# Designing a nanobody against ribosomal protein uL22

The target is large ribosomal subunit protein uL22 from Spirochaetota.

Target sequence: MEAKKGYKAFAKNLPMSPFKIRPIADNIRRKPYSEAIAILENLPNKGAKFLKKVIQSAAANALNQNNMLDEDSLYIKELMVDGGPIQKRMWPRSRGRADRLLKRSSHISVVVEEIGAGE

Starting nanobody, numbered sequentially like the target: QVQLVESGGGLVQAGASLRLSCAASGSIDDGYYNRFGWYRQAPGKQRELVAAINLRTGKANYADSVKGRFTISRDRAKNMVYLQMNSLKPEDTAVYYCNFRRLYLDSSDESWGQGTQVTVSS

In silico complex, binder last:
């Protein structure tokens, strides 16, 4: 009988708005690891790639800590997408004006856990 | 529920080989994760997983104490799982159990065989 254990990974200061990442995260939260990876691989956007990398890192941490563990037995227990630092950028415009642009960043936190361990 | 029957145990000398077999009946592919495993339990010790095989991928995993000596395999057509045990040591003496585990998101389903004794004399 194995003890319940969550395996974590983080990505910080990703150059993308959390508003673009959160809908993708919502679609994969609480899904099995293999299903989540398949969903992300079929999405062509950068947010899906960031999520895939962090989730894969969490699974790798799990396998390093327990070499009897199989990725197929993991699911996305927690997936948090937080806002990171905001940069203000100025774009020159015609007629001597400049527009303010907000460059948002994101932090992603992932916990994977063995399926069925929460009984 | 899957039913499991083990066979192939016995008394052997150190250095010998044995092949354990596990016959399964019932559905084995309806979970998110479906796995056969071989566990062993020596007198006075806790049951430990020694080998496991993922039914979807065929990937096998082994406890450090048996790596290189034991091989888990399956015959998909016969619903059989095998444990080839080579270079047996007295420390391998135990009752060996076949196990099937299905994982669902919030629960699991497990089946156990009755066990087969393996005794390795020095």
């Amino acid at each position: 009988m194995e003890a319940k254990k969550g395996y974590k990974a983080f990505a910080k200061n990703l150059p993308m708005s959390p508003f673009k990442i959160r809908p993708i995260a919502d679609n994969i939260r609480r899904k099995p690891y293999s299903e989540a990876i398949a969903i992300l691989e079929n999405l062509p956007n950068k947010g899906a790639k960031f999520l895939k990398k962090v989730i894969q890192s969490a699974a790798a941490n799990a396998l390093n800590q327990n070499n009897m563990l199989d990725e197929d037995s993991l699911y996305i227990k927690e997936l948090m997408v937080d806002g990171g630092p905001i940069q203000k950028r100025m774009w020159p415009r015609s007629r001597g004006r400049a527009d303010r642009l907000l460059k948002r960043s994101s932090h992603i936190s992932v916990v994977v856990e063995e399926i069925g361990a929460g009984e | 529920q899957v039913q499991l029957v083990e066979s192939g145990g016995g008394l052997v000398q150190a250095g010998a080989s044995l092949r354990l077999s596990c016959a399964a009946s019932g559905s084995i592919d309806d979970g998110y994760y479906n796995r056969f495993g071989w566990y062993r339990q020596a007198p006075g010790k806790q049951r430990e997983l020694v080998a496991a095989i993922n039914l979807r991928t065929g990937k096998a995993n082994y406890a450090d104490s048996v790596k290189g000596r034991f091989t888990i395999s399956r015959d998909r057509a016969k619903n059989m799982v095998y444990l080839q045990m080579n270079s047996l040591k007295p420390e391998d003496t135990a009752v060996y159990y076949c196990n099937f585990r299905r994982l669902y998101l919030d629960s699991s389903d497990e089946s156990w065989g009755q066990g087969t004794q393996v005794t390795v004399s020095s």

All structures and binding outcomes here come from computed predictions, not measurements.

## Round 1: Y32L, Y33L and N54Y

In the binder's CDR1, Y32 rests against target P32 and I115, and Y33 against target D70, D72 and S73. In CDR2, N54 hydrogen-bonds to target D70 and D72.

With all three replaced, the binder is predicted to greatly underperform the running best, the starting design. No reliable pose emerges. Losing two rings and a hydrogen-bond donor together may be too much, but no single replacement can be blamed.

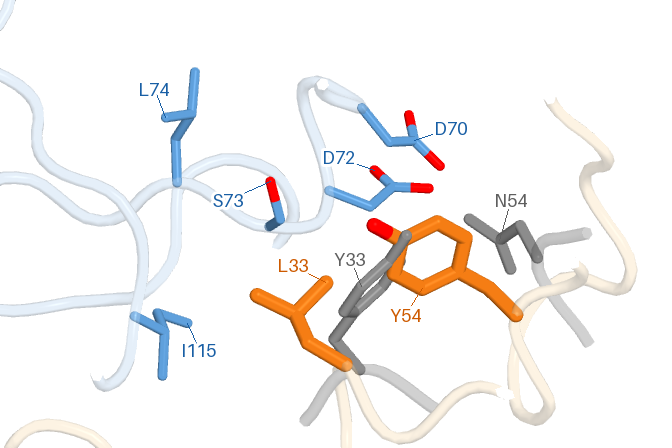
Y33L and N54Y near target D70, D72, S73 and I115, with old side chains gray, new ones orange and target residues blue. Here and below, any dashes link polar atoms that lie close in one sampled model; the text follows the consensus of the predictions, so the two can differ.

## Round 2: Y33K

Binder Y33 lies against target D70 in a loop and D72 and S73 in a helix.

The Y33K variant is predicted to be a far weaker binder than the running best. Its pose is too uncertain to read contacts from. Nearby aspartates might seem to invite lysine, but a flexible, charged chain is probably a poor substitute for a flat ring. Y33 stays.

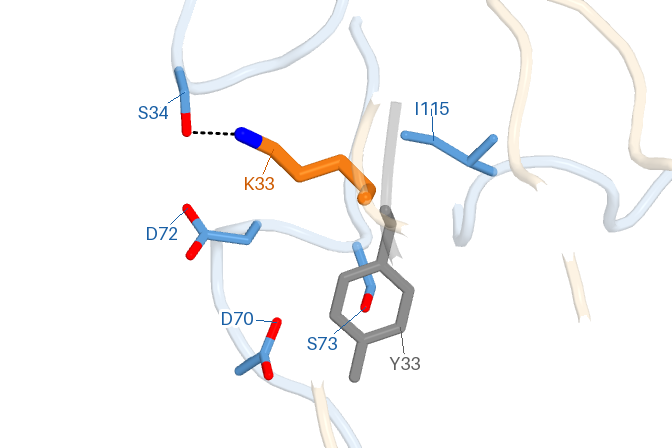
Y33K beside target D70, D72, S73 and I115.

## Round 3: L103G

L103, in the binder's CDR3, contacts target S73 and I115.

The model suggests that L103G leaves affinity higher than before, and it is carried forward. G103 only grazes target I115, but binder Y33 now reaches that residue and trades packing on target D70 for a hydrogen bond. Binder K59 also meets target D70. Removing the leucine may give the neighboring ring room to settle.

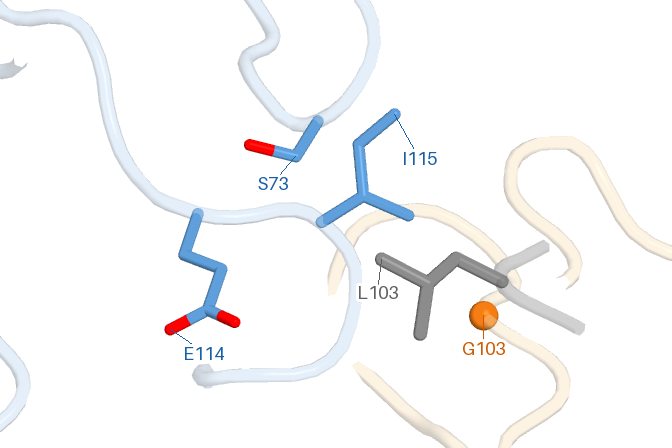
L103G near target S73, E114 and I115.

## Round 4: N61V

Binder N61, in CDR2, sits against target M68.

Following N61V, predicted binding is essentially unaltered. Valine keeps the methionine contact, while binder Y62 loses a backbone hydrogen bond to target N67. The contact apparently does not need a polar side chain. The running best keeps N61.

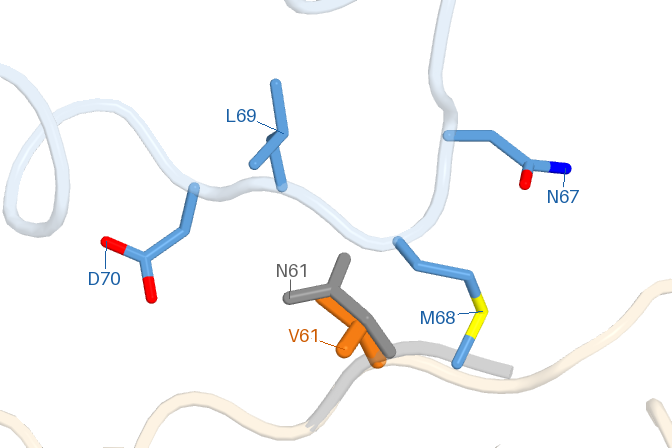
N61V beside target N67, M68 and D70.

## Round 5: Y33G and N54R

Binder Y33 hydrogen-bonds to target D70 and contacts D72, S73 and I115. Binder N54 hydrogen-bonds to both aspartates.

The doubly replaced binder is predicted to perform like the running best, and is not adopted. G33 makes little contact, but R54 forms salt bridges with target D70 and E114 and a hydrogen bond to the M68 backbone. Binder R56 and T57 gain packing on target D72. These gains may offset the missing ring, though neither replacement is tested alone.

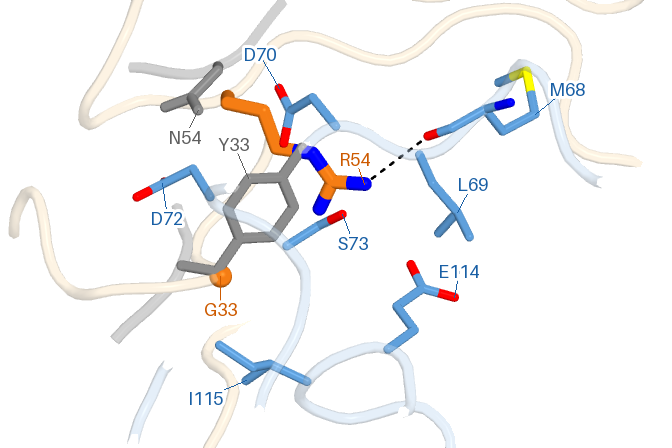
Y33G and N54R among target M68, D70, D72 and E114.

## Round 6: L105I

Binder L105, in CDR3, nestles against target P32 and Y75 and makes a backbone hydrogen bond with target G116.

The L105I variant is no different from the running best in predicted binding. Isoleucine preserves all these contacts, and binder Y104 adds a backbone bond to target G116. This nonpolar patch seems to accept either branching pattern. L105 stays.

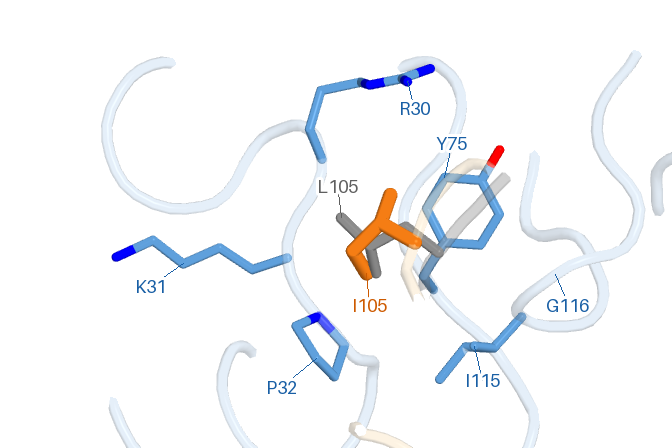
L105I against target P32, Y75 and G116.

## Round 7: Y33F and D106E

Binder Y33 hydrogen-bonds to target D70 and lies against D72, S73 and I115. Binder D106, in CDR3, forms a salt bridge with target R30.

The model puts affinity higher than before, and both replacements are carried forward. F33 loses the hydrogen bond but touches all four target residues, so the hydroxyl appears dispensable. E106 keeps the salt bridge and also packs against target R30, plausibly through its extra methylene. Either replacement could be responsible.

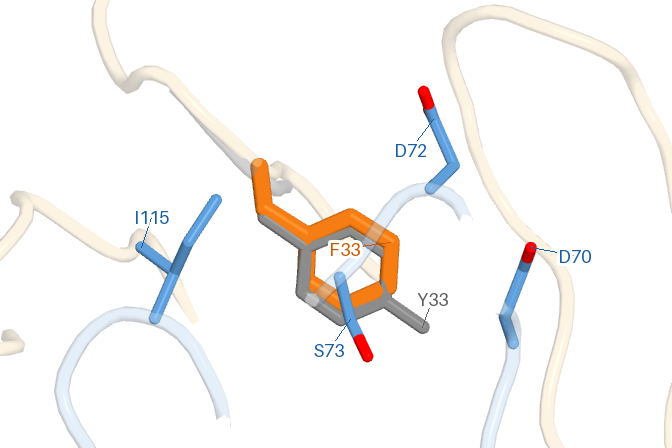
Y33F beside target D70, D72, S73 and I115.

## Round 8: R101F

Binder R101, in CDR3, forms a salt bridge with target E114 and hydrogen-bonds to the backbone of target I115 and G116.

Following R101F, predicted binding is enhanced, and the replacement is kept. F101 merely brushes target I115 and G116. Elsewhere, hydrogen bonds appear from binder R56 to target S34 and from binder E106 to target Y75. The local contacts do not explain the gain; the loops may sit better overall.

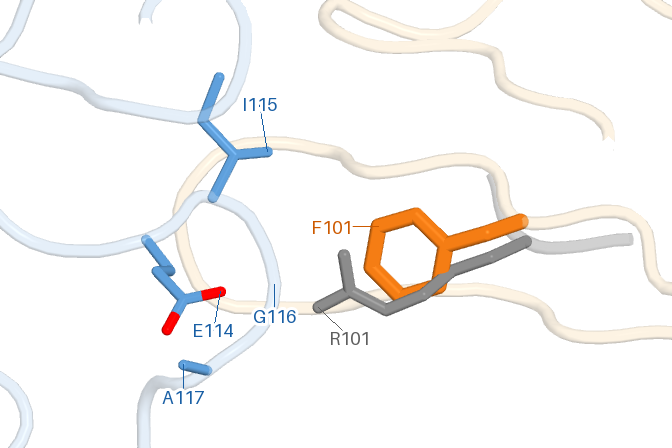
R101F near target E114, I115 and G116.

## Round 9: S107Y

Binder S107, in CDR3, makes only glancing contact with target G116.

With S107Y, the binder is expected to perform like the running best. Tyrosine gains no real contact, and a few others lapse, including the bond from binder E106 to target Y75. The ring probably has little to pack against. S107 stays.

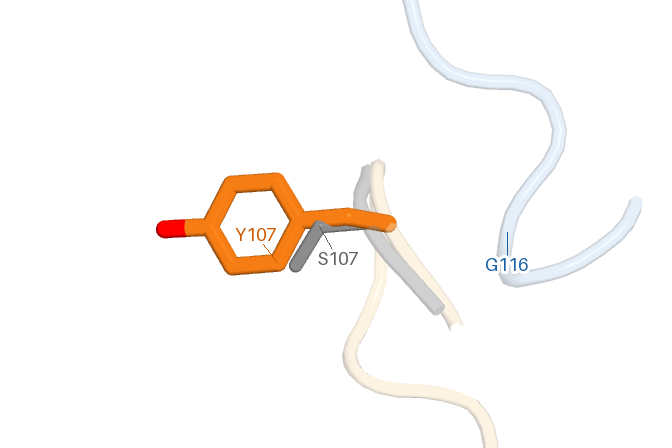
S107Y near target G116.

## Round 10: Y32V, G58D and N61V

Binder Y32 rests on target P32, and binder N61 on target M68. Binder G58, in CDR2, has no persistent target contact.

This variant is predicted to be a stronger binder than the running best, and all three replacements are carried forward. The valines keep their respective contacts, D58 finds no lasting partner, and binder framework residue A63 joins the packing on target M68. Small nonpolar groups plausibly suit proline and methionine. Still, N61V alone made no difference in round 4, and the credit cannot be assigned.

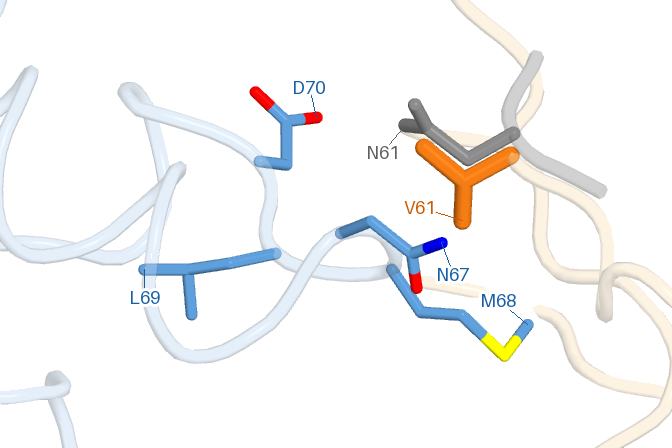
N61V beside target N67, M68 and D70.

## Round 11: S108A

Binder S108, in CDR3, touches target G116 and hydrogen-bonds to its backbone.

The model suggests that S108A leaves affinity about where it was. Alanine retains the packing without the hydrogen bond, so that bond probably contributes little. S108 stays.

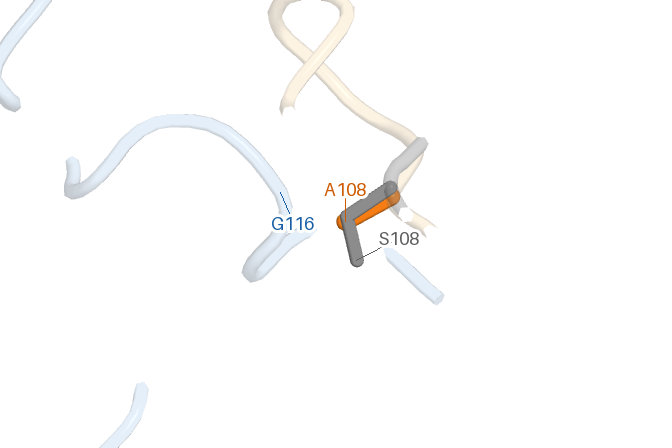
S108A next to target G116.

## Round 12: V61Y

Binder V61 lies against target M68.

Following V61Y, computed binding is essentially unchanged. Tyrosine keeps that contact and reaches target D70 with packing and a hydrogen bond, but binder A63 loses touch with target M68. Gain and loss may cancel. V61 stays.

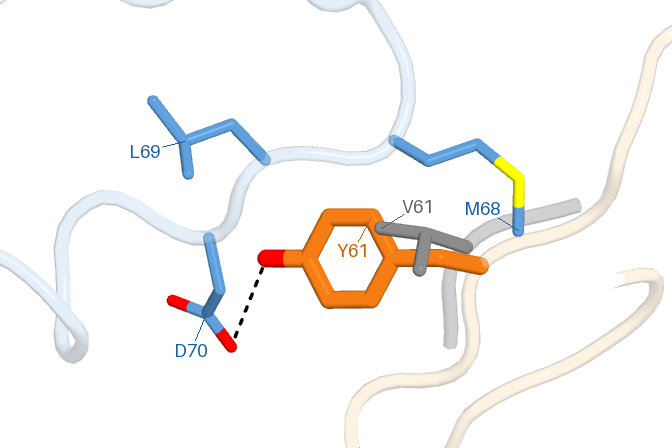
V61Y beside target M68, L69 and D70.

## Round 13: D109E

Binder D109, in CDR3, has no consistent contact with the target.

The D109E binder is predicted to match the running best. Glutamate finds no partner either, so lengthening the acid probably changes little at the interface. D109 stays.

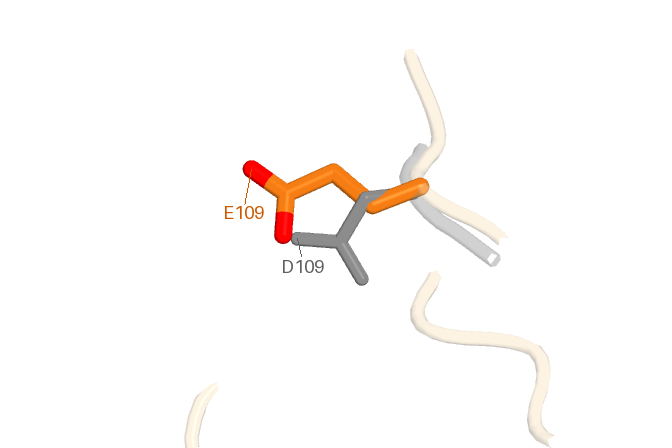
D109E, with no target residue close enough to be drawn.

## Round 14: F101L, E106Q and S108A

Binder F101 skims target I115 and G116, and binder S108 hydrogen-bonds to target G116. Binder E106 makes a salt bridge with target R30, a hydrogen bond to Y75 and a backbone bond with G118.

The variant is predicted to be a weaker binder than the running best, and is dropped. L101 has no stable contact, and A108 hardly reaches target G116. Q106 loses target R30 and Y75, and its backbone bond shifts to target E119. Since S108A alone was neutral, the lost charge is a plausible cause, but F101L may also contribute.

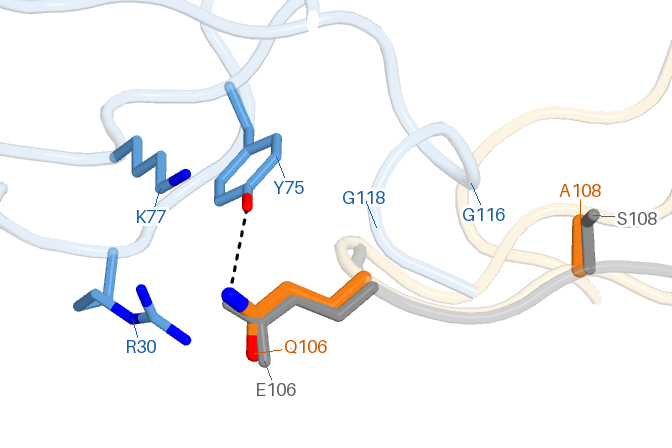
E106Q and S108A near target R30, Y75, G116 and G118.

## Round 15: F33L

Binder F33 packs against target D72, S73 and I115.

The model suggests that F33L leaves affinity far lower than before. Leucine still touches target S73 and I115 but not D72, and binder N54 loses its hydrogen bonds to target D70 and D72. The ring may hold the binder where N54 can reach them, which would fit its being dispensable alongside the longer R54 in round 5. F33 stays.

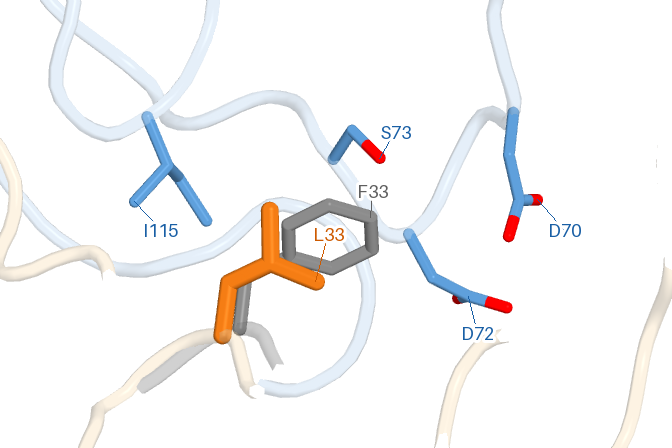
F33L beside target D70, D72, S73 and I115.

## Round 16: L55T and S107Y

Binder L55, in CDR2, makes no lasting target contact, and binder S107 just grazes target G116.

Following both replacements, predicted binding is essentially unaltered. T55 stays out of steady contact and Y107 remains marginal, so both positions seem peripheral. Neither is kept.

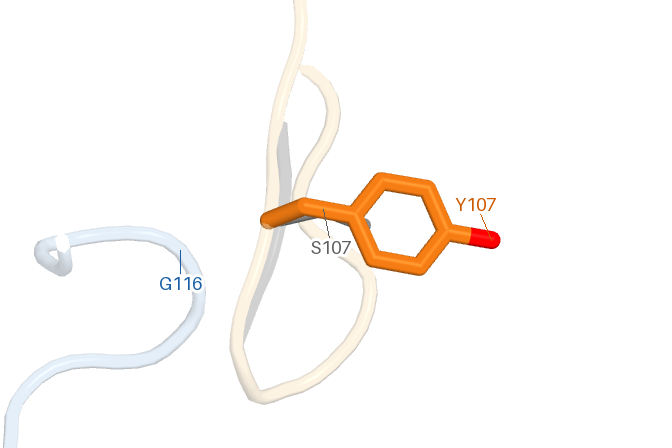
S107Y near target G116.

## The best design

The overall best comes from round 10 and carries Y32V, Y33F, G58D, N61V, R101F, L103G and D106E. It is predicted to bind far better than the start, with moderate confidence in the modelled interface.

Final sequence: QVQLVESGGGLVQAGASLRLSCAASGSIDDGVFNRFGWYRQAPGKQRELVAAINLRTDKAVYADSVKGRFTISRDRAKNMVYLQMNSLKPEDTAVYYCNFFRGYLESSDESWGQGTQVTVSS

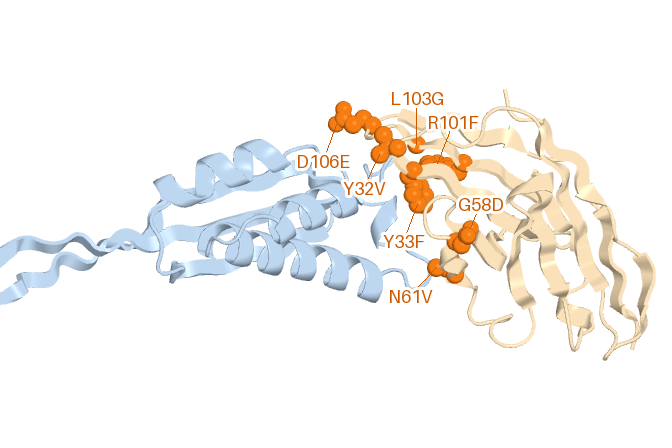
The final complex, with the target pale blue, the binder pale orange and side chains that differ from the start as orange spheres.

## What the predictions favor

At target D70, D72, S73 and I115, the predictions favor an aromatic ring at binder position 33, with N54 donating hydrogen bonds to the aspartates and R56 pairing with D72. Avoid leucine or lysine at 33; glycine is tried, and tolerated, only alongside R54.

In CDR3, they favor glycine over leucine at 103 and phenylalanine over arginine at 101, although both make less direct contact. Leucine or isoleucine at 105 suits target P32 and Y75. An acid at 106 pairs with target R30 and is probably worth keeping charged.

Target P32 also accepts binder V32, while target M68 is covered by binder L49, V61 and A63. Extra bulk at binder positions 61, 107 or 109 brings no predicted gain.